Designing a minibinder against a Mesorhizobium DUF3617 protein

The binder covers a patch of beta strands and adjoining loops on its target, a DUF3617 family protein from an unclassified Mesorhizobium. This surface mixes acidic and polar side chains with hydrophobic ones and exposed backbone. Every structure here is a prediction, and every verdict on binding is computed from the modelled interface rather than measured.

Target sequence: MIAPILAAVIGTAAMPAASPDYWLYAQWCDQKGEERMSVEASDVGFSEHTICQWTSGPPSGDHVETKISCASVYLNGDETVRMDERMVGLEARKGDPDQITVTVEGEPPSVFLRCEE

Starting binder, 92 residues: HLVIDASPDLDAADVERAVELALAERGESLLSMPYAKLGASHVVQATALRPDGTPVRAQVWIRQHRPPNRLTVTTRADDSPEEDTVEIEVRR

In silico complex, binder last:
């Protein structure tokens, strides 16, 4: 009699893209009031002219740990120009309060909380 | 207090109205505005007239936020380091 070997399937399936109401899609303010971060499904913005791309697809879940590819952008004629490209660390944790920690190499981490309306 | 009537997914006319409103806050009138959409942003190179008829070129950045459905519109003339930012409520 041969006992079946139960193989555990460890699912690594990525969660589907988050809904339009995903908790991360909001405006986030640093604690010093110096910087605003706009998180949307499509990308992340710091101020109005720094646009950051998700490097691992759209985020999901209550704890996000990823990097975003940021650049200062402007339009020259019909050509989009990207300047000062850099990778930025982003750790988001749903909690009380919800918070996002942003890490730029060589700088202390910045903590962002949901902007008050 | 600025407001536009627009769908949540801004079409070309909605983008034009947002740029027109931001320039009007500076006393400027829009002539042309090639632009590109980058995710939740529109990046615009505007040509406008100042009240004295002098032409000006400016970069305009539009970022759409949620909630509330709002645009942040920042304008910088090519000949100045100063930026002006306005917020526009999107109403439908």

Each mutant is made from the best design so far, called the parent, and is compared with it. All substitutions are in the binder.

1. Binder Q59, in strand 4, hydrogen-bonds to the backbone of target L75. What does Q59T do? Result: it is predicted to be very harmful, and the parent stays. No reliable binding arrangement emerges. A short side chain branched next to the backbone may fit poorly here, though no modelled contacts confirm this.

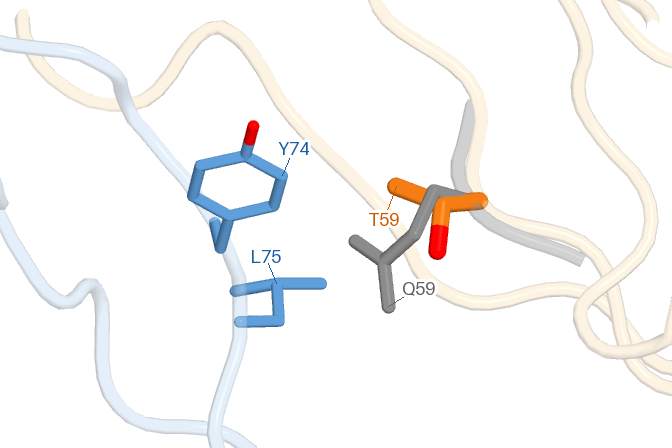
Q59T near target Y74 and L75, with the old side chain gray, the new one orange and target residues blue. The close-ups each come from a single predicted structure, whose polar contacts are dashed; a bond that most other predictions lack is treated as absent in the text.

2. Binder L38 rests against target I51 and V73, S41 grazes target I51, and Q45 hydrogen-bonds to the target backbone at L75 and G77. Binder R63 bonds to target S38 and forms a salt bridge with D43. How do L38Y, S41F, Q45F and R63Y fare? Result: the set is predicted to be very harmful and is dropped. The mutant cannot be placed with confidence. Four aromatic rings may crowd the interface while removing polar links, but none can be blamed alone.

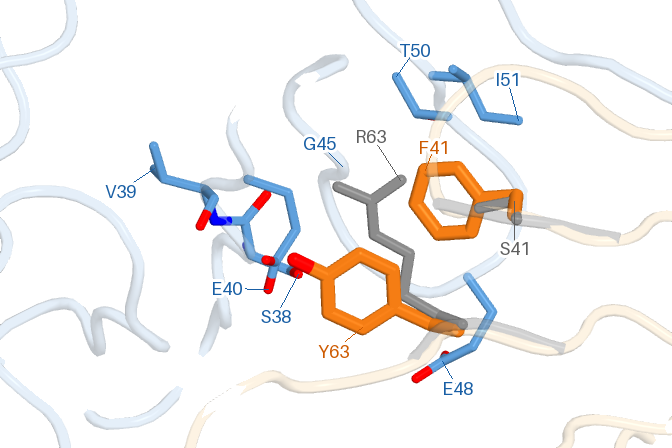
R63Y and S41F, laid onto the parent's pose, near target S38, E40 and I51.

3. Binder G39 brushes target S42 and D43, Q64 brushes target E40, and R63 holds target S38 and D43. What follows from G39K, R63K and Q64M? Result: a strongly harmful effect is predicted, so the parent remains. There is no convincing complex, even with the charge at 63 preserved. Lysine may be unable to reproduce arginine's spread of hydrogen bonds, although the other substitutions could also be responsible.

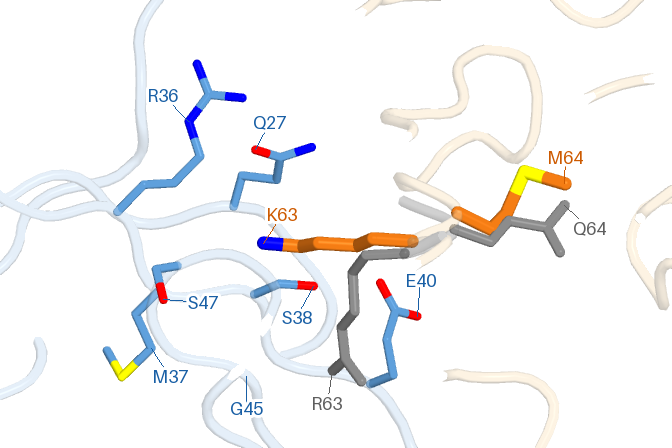
R63K and Q64M, laid onto the parent's pose, near target Q27, S38 and E40.

4. Binder loop residue R66 lies at the fringe of target P20, Y25 and E40. Does R66K matter? Result: it is predicted to be harmless, but brings no gain and is not kept. K66 makes a backbone hydrogen bond to target E40, while binder T74 loses its bond to target E48. This position seems to accept either basic side chain.

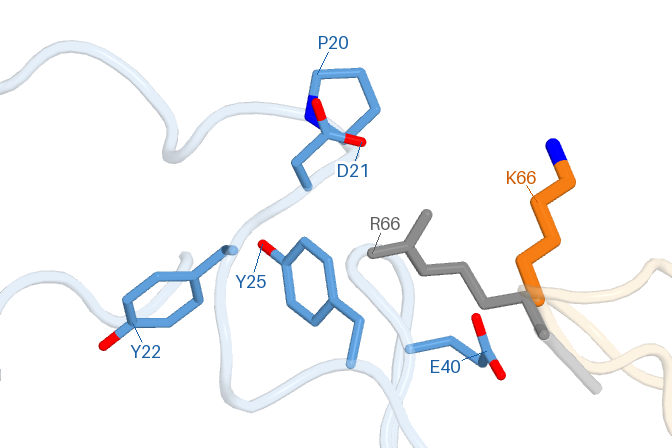
R66K beside target P20, Y25 and E40.

5. Binder E83, also in a loop, hydrogen-bonds to target H49. What about E83Y? Result: this substitution is predicted to be helpful, and the mutant becomes the parent. Y83 still bonds to H49 and also lies against target E48, although binder T72 and T74 lose contacts with E48, and L38 with target V73. Tyrosine plausibly helps by adding packing surface and removing a negative charge beside an acidic residue.

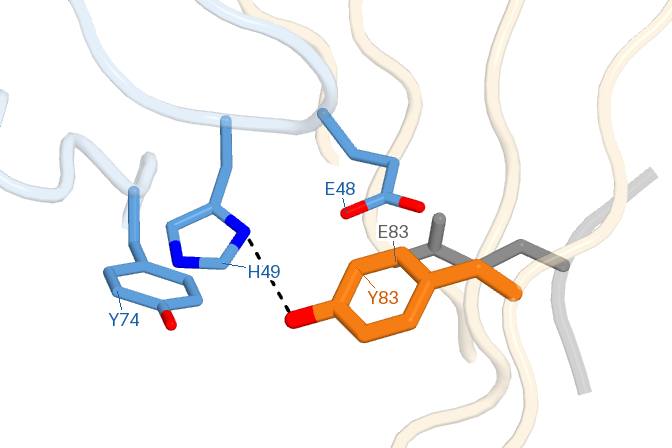
E83Y beside target E48, H49 and Y74.

6. Binder Q59 now touches target Y74 as well as L75, Y83 meets target E48 and H49, and I4 and P68 have no lasting contacts. How do I4V, Q59F, P68R and Y83E compare? Result: together they are predicted to be harmful, and are discarded. F59 shifts to target H49, R68 reaches target E117, and E83 contacts target E48 and H49. Binder A40 loses its bond to target D43. The restored acid and the rearranged contacts may both contribute.

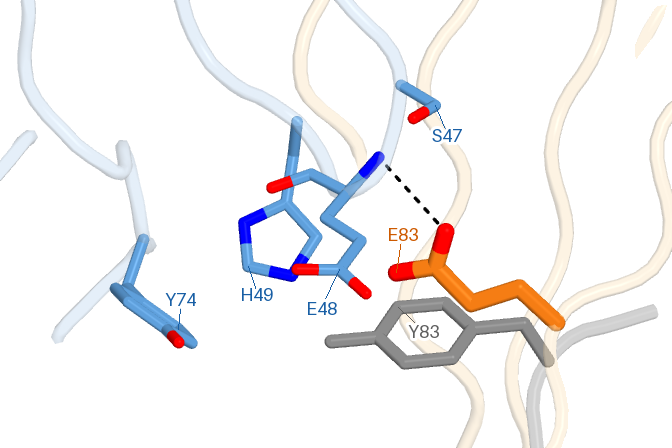
Y83E beside target S47, E48 and H49.

7. Binder Y35, in strand 2, only skims target L75. What happens when Y35F removes its hydroxyl? Result: on this parent, the change is predicted to be very harmful and is rejected. F35 has no stable target contact. Binder L38 leaves target I51 and A40 loses contacts with target E40 and S42, while binder G39 and S41 gain bonds to target S42 and D43, respectively. The nearby loop appears to settle differently, but the contacts do not explain why.

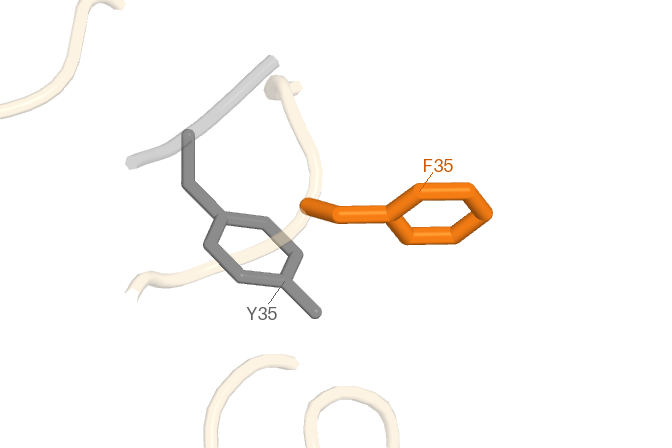
Y35F, with the parent laid onto the new pose and no target residue close enough to draw.

8. Binder R63 bonds to target S38 and D43, and Y83 sits against target E48 and H49. Binder V44 grazes target L75, while R76 has no regular partner. What comes of V44D, R63N, R76Y and Y83N? Result: the combination is predicted to be severely harmful, leaving the parent in place. No dependable pose is found. Shortening two contacting side chains and adding an acid near an acidic surface are plausible causes that cannot be separated here.

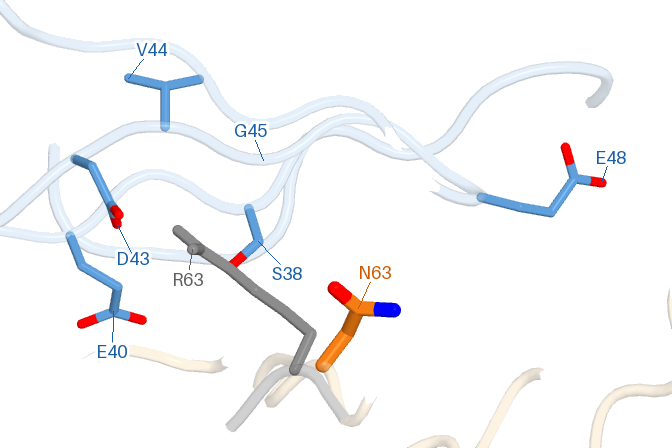
R63N, laid onto the parent's pose, near target S38, E40 and D43.

9. Binder P34, in strand 2, lightly touches target L75 and G77, whereas H42 and P67 make no consistent contact. What do P34Q, H42F and P67R bring? Result: they are predicted to be helpful, and all three are carried forward. Q34 settles against target G77, R67 packs against target D21 and forms a salt bridge with it, and F42 remains without a partner. The new charge pair is an attractive explanation, but it is not tested alone.

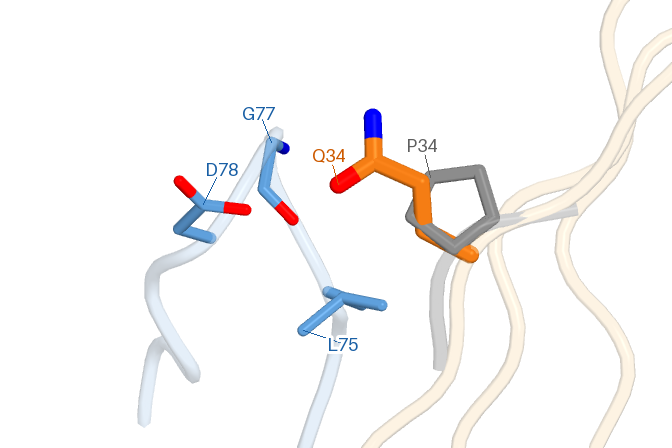
P34Q beside target L75, G77 and D78.

10. Binder S41 lies against target I51, and Q59 contacts target Y74 and L75. Binder W61 nestles against target H49 and Y74 and bonds to the V73 backbone. How does a mutant with S41L, Q59Y and W61S do? Result: these substitutions are predicted to be very harmful and are not adopted. Its placement on the target becomes uncertain. Serine probably cannot replace tryptophan's broad ring and well-placed donor, and the two enlarged side chains may add crowding.

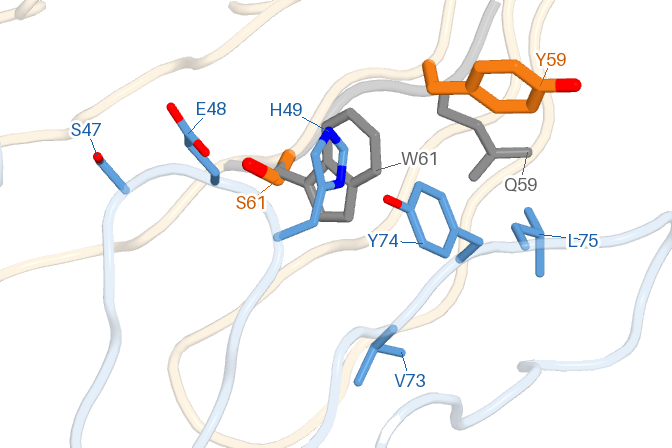
W61S and Q59Y near target H49, V73, Y74 and L75.

11. Binder Y35 still only skims target L75, but the parent now carries Q34, F42 and R67. What does Y35F do in this setting? Result: it is predicted to be harmless, with no advantage, so the parent is unchanged. F35 keeps the same glancing contact. The contrast with mutant 7 suggests that the effect depends on the surrounding sequence, or on variability in the prediction.

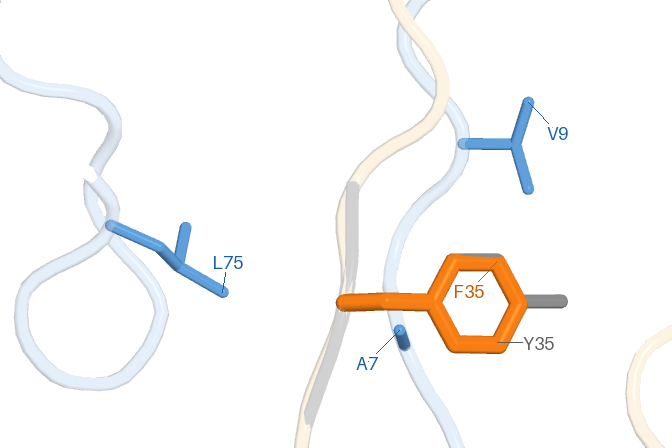
Y35F, with the parent laid onto the new pose, near target A7, V9 and L75.

12. Binder R63 bonds to target S38 and D43, and H65 to target Q27 and S38. Binder E87 hardly reaches target R36, and R57 has no persistent contact. What is the effect of R57T, R63Y, H65G and E87H? Result: the set is predicted to be highly harmful and is abandoned. Y63 rests on target S47, G65 merely brushes target E40, and T57 and H87 lack partners. Binder A40 also loses its bonds to target S42 and D43. Dismantling this polar network is the likely cost.

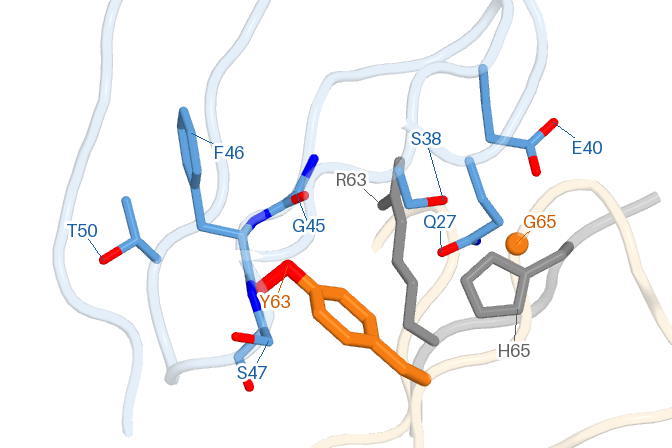
R63Y and H65G near target Q27, S38, E40 and S47.

13. In binder strand 3, V43 presses against target V73, Y74 and L75, and Q45 bonds to the target backbone at L75 and G77. Binder Q64 grazes target E40. Where do V43A, Q45E and Q64K lead? Result: they are predicted to be very harmful, and the parent stands. No trustworthy complex forms in the model. Alanine offers less hydrophobic surface and glutamate lacks glutamine's amide donor, so either could loosen the hold around target L75.

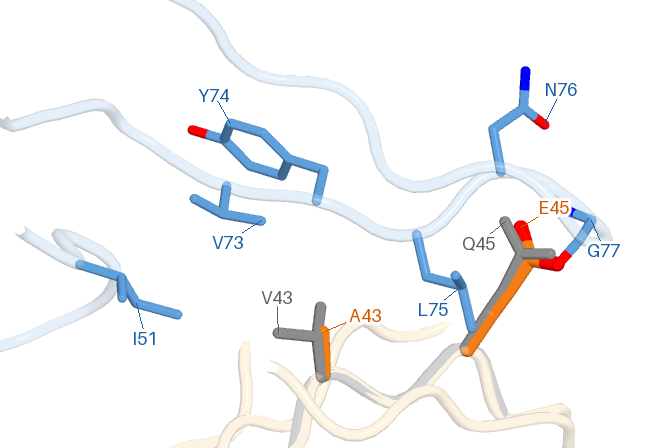
Q45E and V43A, laid onto the parent's pose, near target V73, Y74, L75 and G77.

14. Binder L38 packs against target I51, Y35 and P68 just reach target L75 and E117, respectively, and A77 has no stable contact. How do Y35F, L38V, P68A and A77R turn out? Result: the four are predicted to be helpful, giving a new parent. V38 retains the I51 packing, F35 still skims L75, and A68 and R77 have no lasting partners. Binder R67 gains a bond to the target Y22 backbone, despite nearing positively charged target R114. The benefit may be indirect, since the substituted residues gain no contacts.

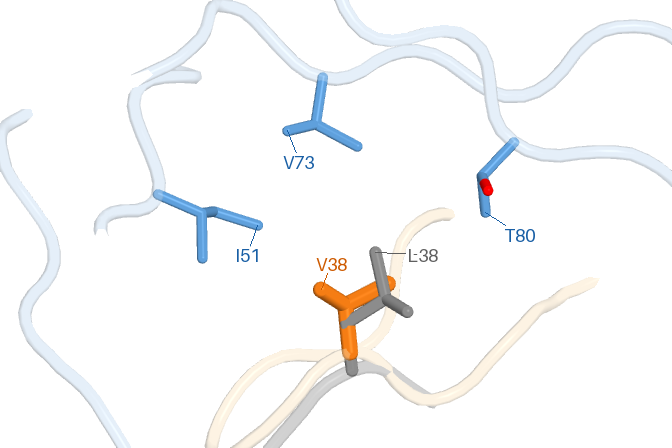
L38V beside target I51, V73 and T80.

15. Binder A40 touches target E40 and bonds through its backbone to S42 and D43. Binder R63 holds target S38 and D43, and R67 holds target D21 and Y22. What do A40T, R63L and R67E do? Result: a very harmful effect is predicted, and none is kept. T40 bonds only to target D43. L63 touches several target residues, including S38 and F46, but makes no salt bridge, and E67 sits near the like charge of target E40. Extra packing apparently cannot offset lost hydrogen bonds and mismatched charge.

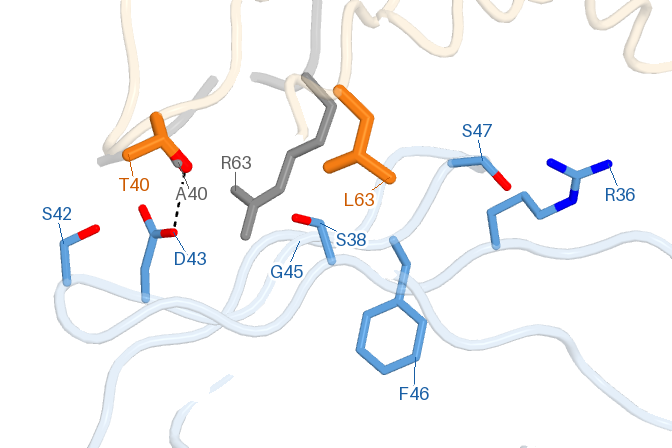
R63L and A40T near target S38, S42, D43 and F46.

16. Binder Q59 leans on target Y74 and bonds to the L75 backbone. What happens with the shorter amide of Q59N? Result: it is predicted to be harmless, though no better, and the parent is retained. N59 only grazes Y74 and lacks the L75 bond, while binder Q45 loses its bond to target G77. Those bonds seem dispensable here, so bond loss alone may not explain mutant 1.

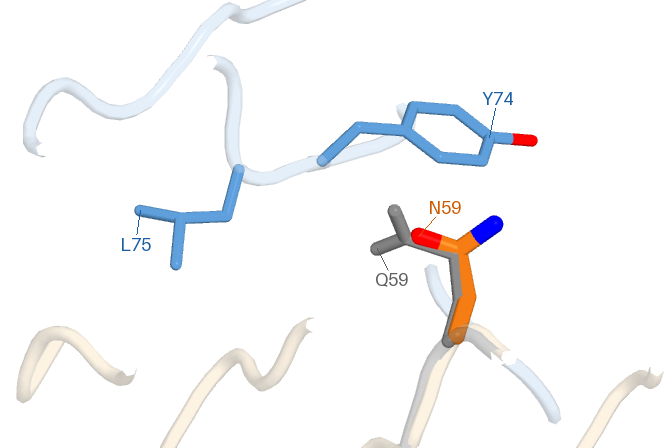
Q59N beside target Y74 and L75.

The best design is mutant 14, which carries P34Q, Y35F, L38V, H42F, P67R, P68A, A77R and E83Y. It is predicted to be far better than the starting binder, with a confidently modelled interface.

Final sequence: HLVIDASPDLDAADVERAVELALAERGESLLSMQFAKVGASFVVQATALRPDGTPVRAQVWIRQHRRANRLTVTTRRDDSPEYDTVEIEVRR

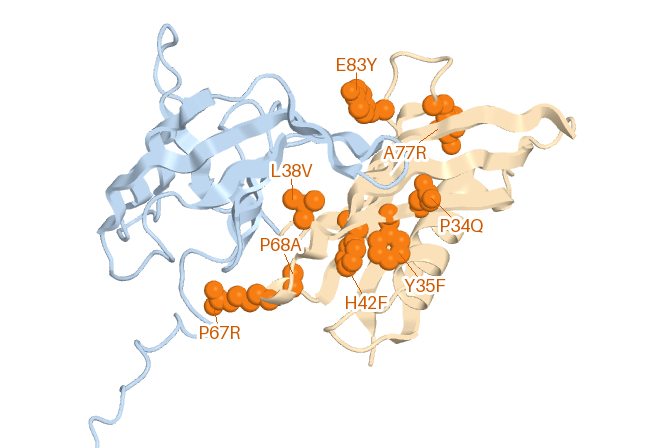
The final complex, with the target pale blue, the binder pale orange and side chains that differ from the start as orange spheres.

On the target's polar side, the predictions favor positive charge and hydrogen bonding: arginine at binder position 63 for target S38 and D43, histidine at 65 for target Q27 and S38, and arginine at 67 for target D21 and Y22. Binder A40 adds backbone bonds to target S42 and D43. Beside target E48 and H49, they favor tyrosine over glutamate at 83, the only gain traced to a single substitution.

Along target V73 to G77, the favored design pairs the packing of binder V43 and W61 with amide side chains at 45 and 59, while a modest hydrophobic residue at 38 covers target I51.

The predictions argue against threonine at 59, against placing acids near the target's acids, and against shrinking binder V43 or W61. Every mutant that replaces binder R63 is predicted to be far worse. Most of these warnings come from combined substitutions, so they support preserving the network of contacts more firmly than any one residue in it.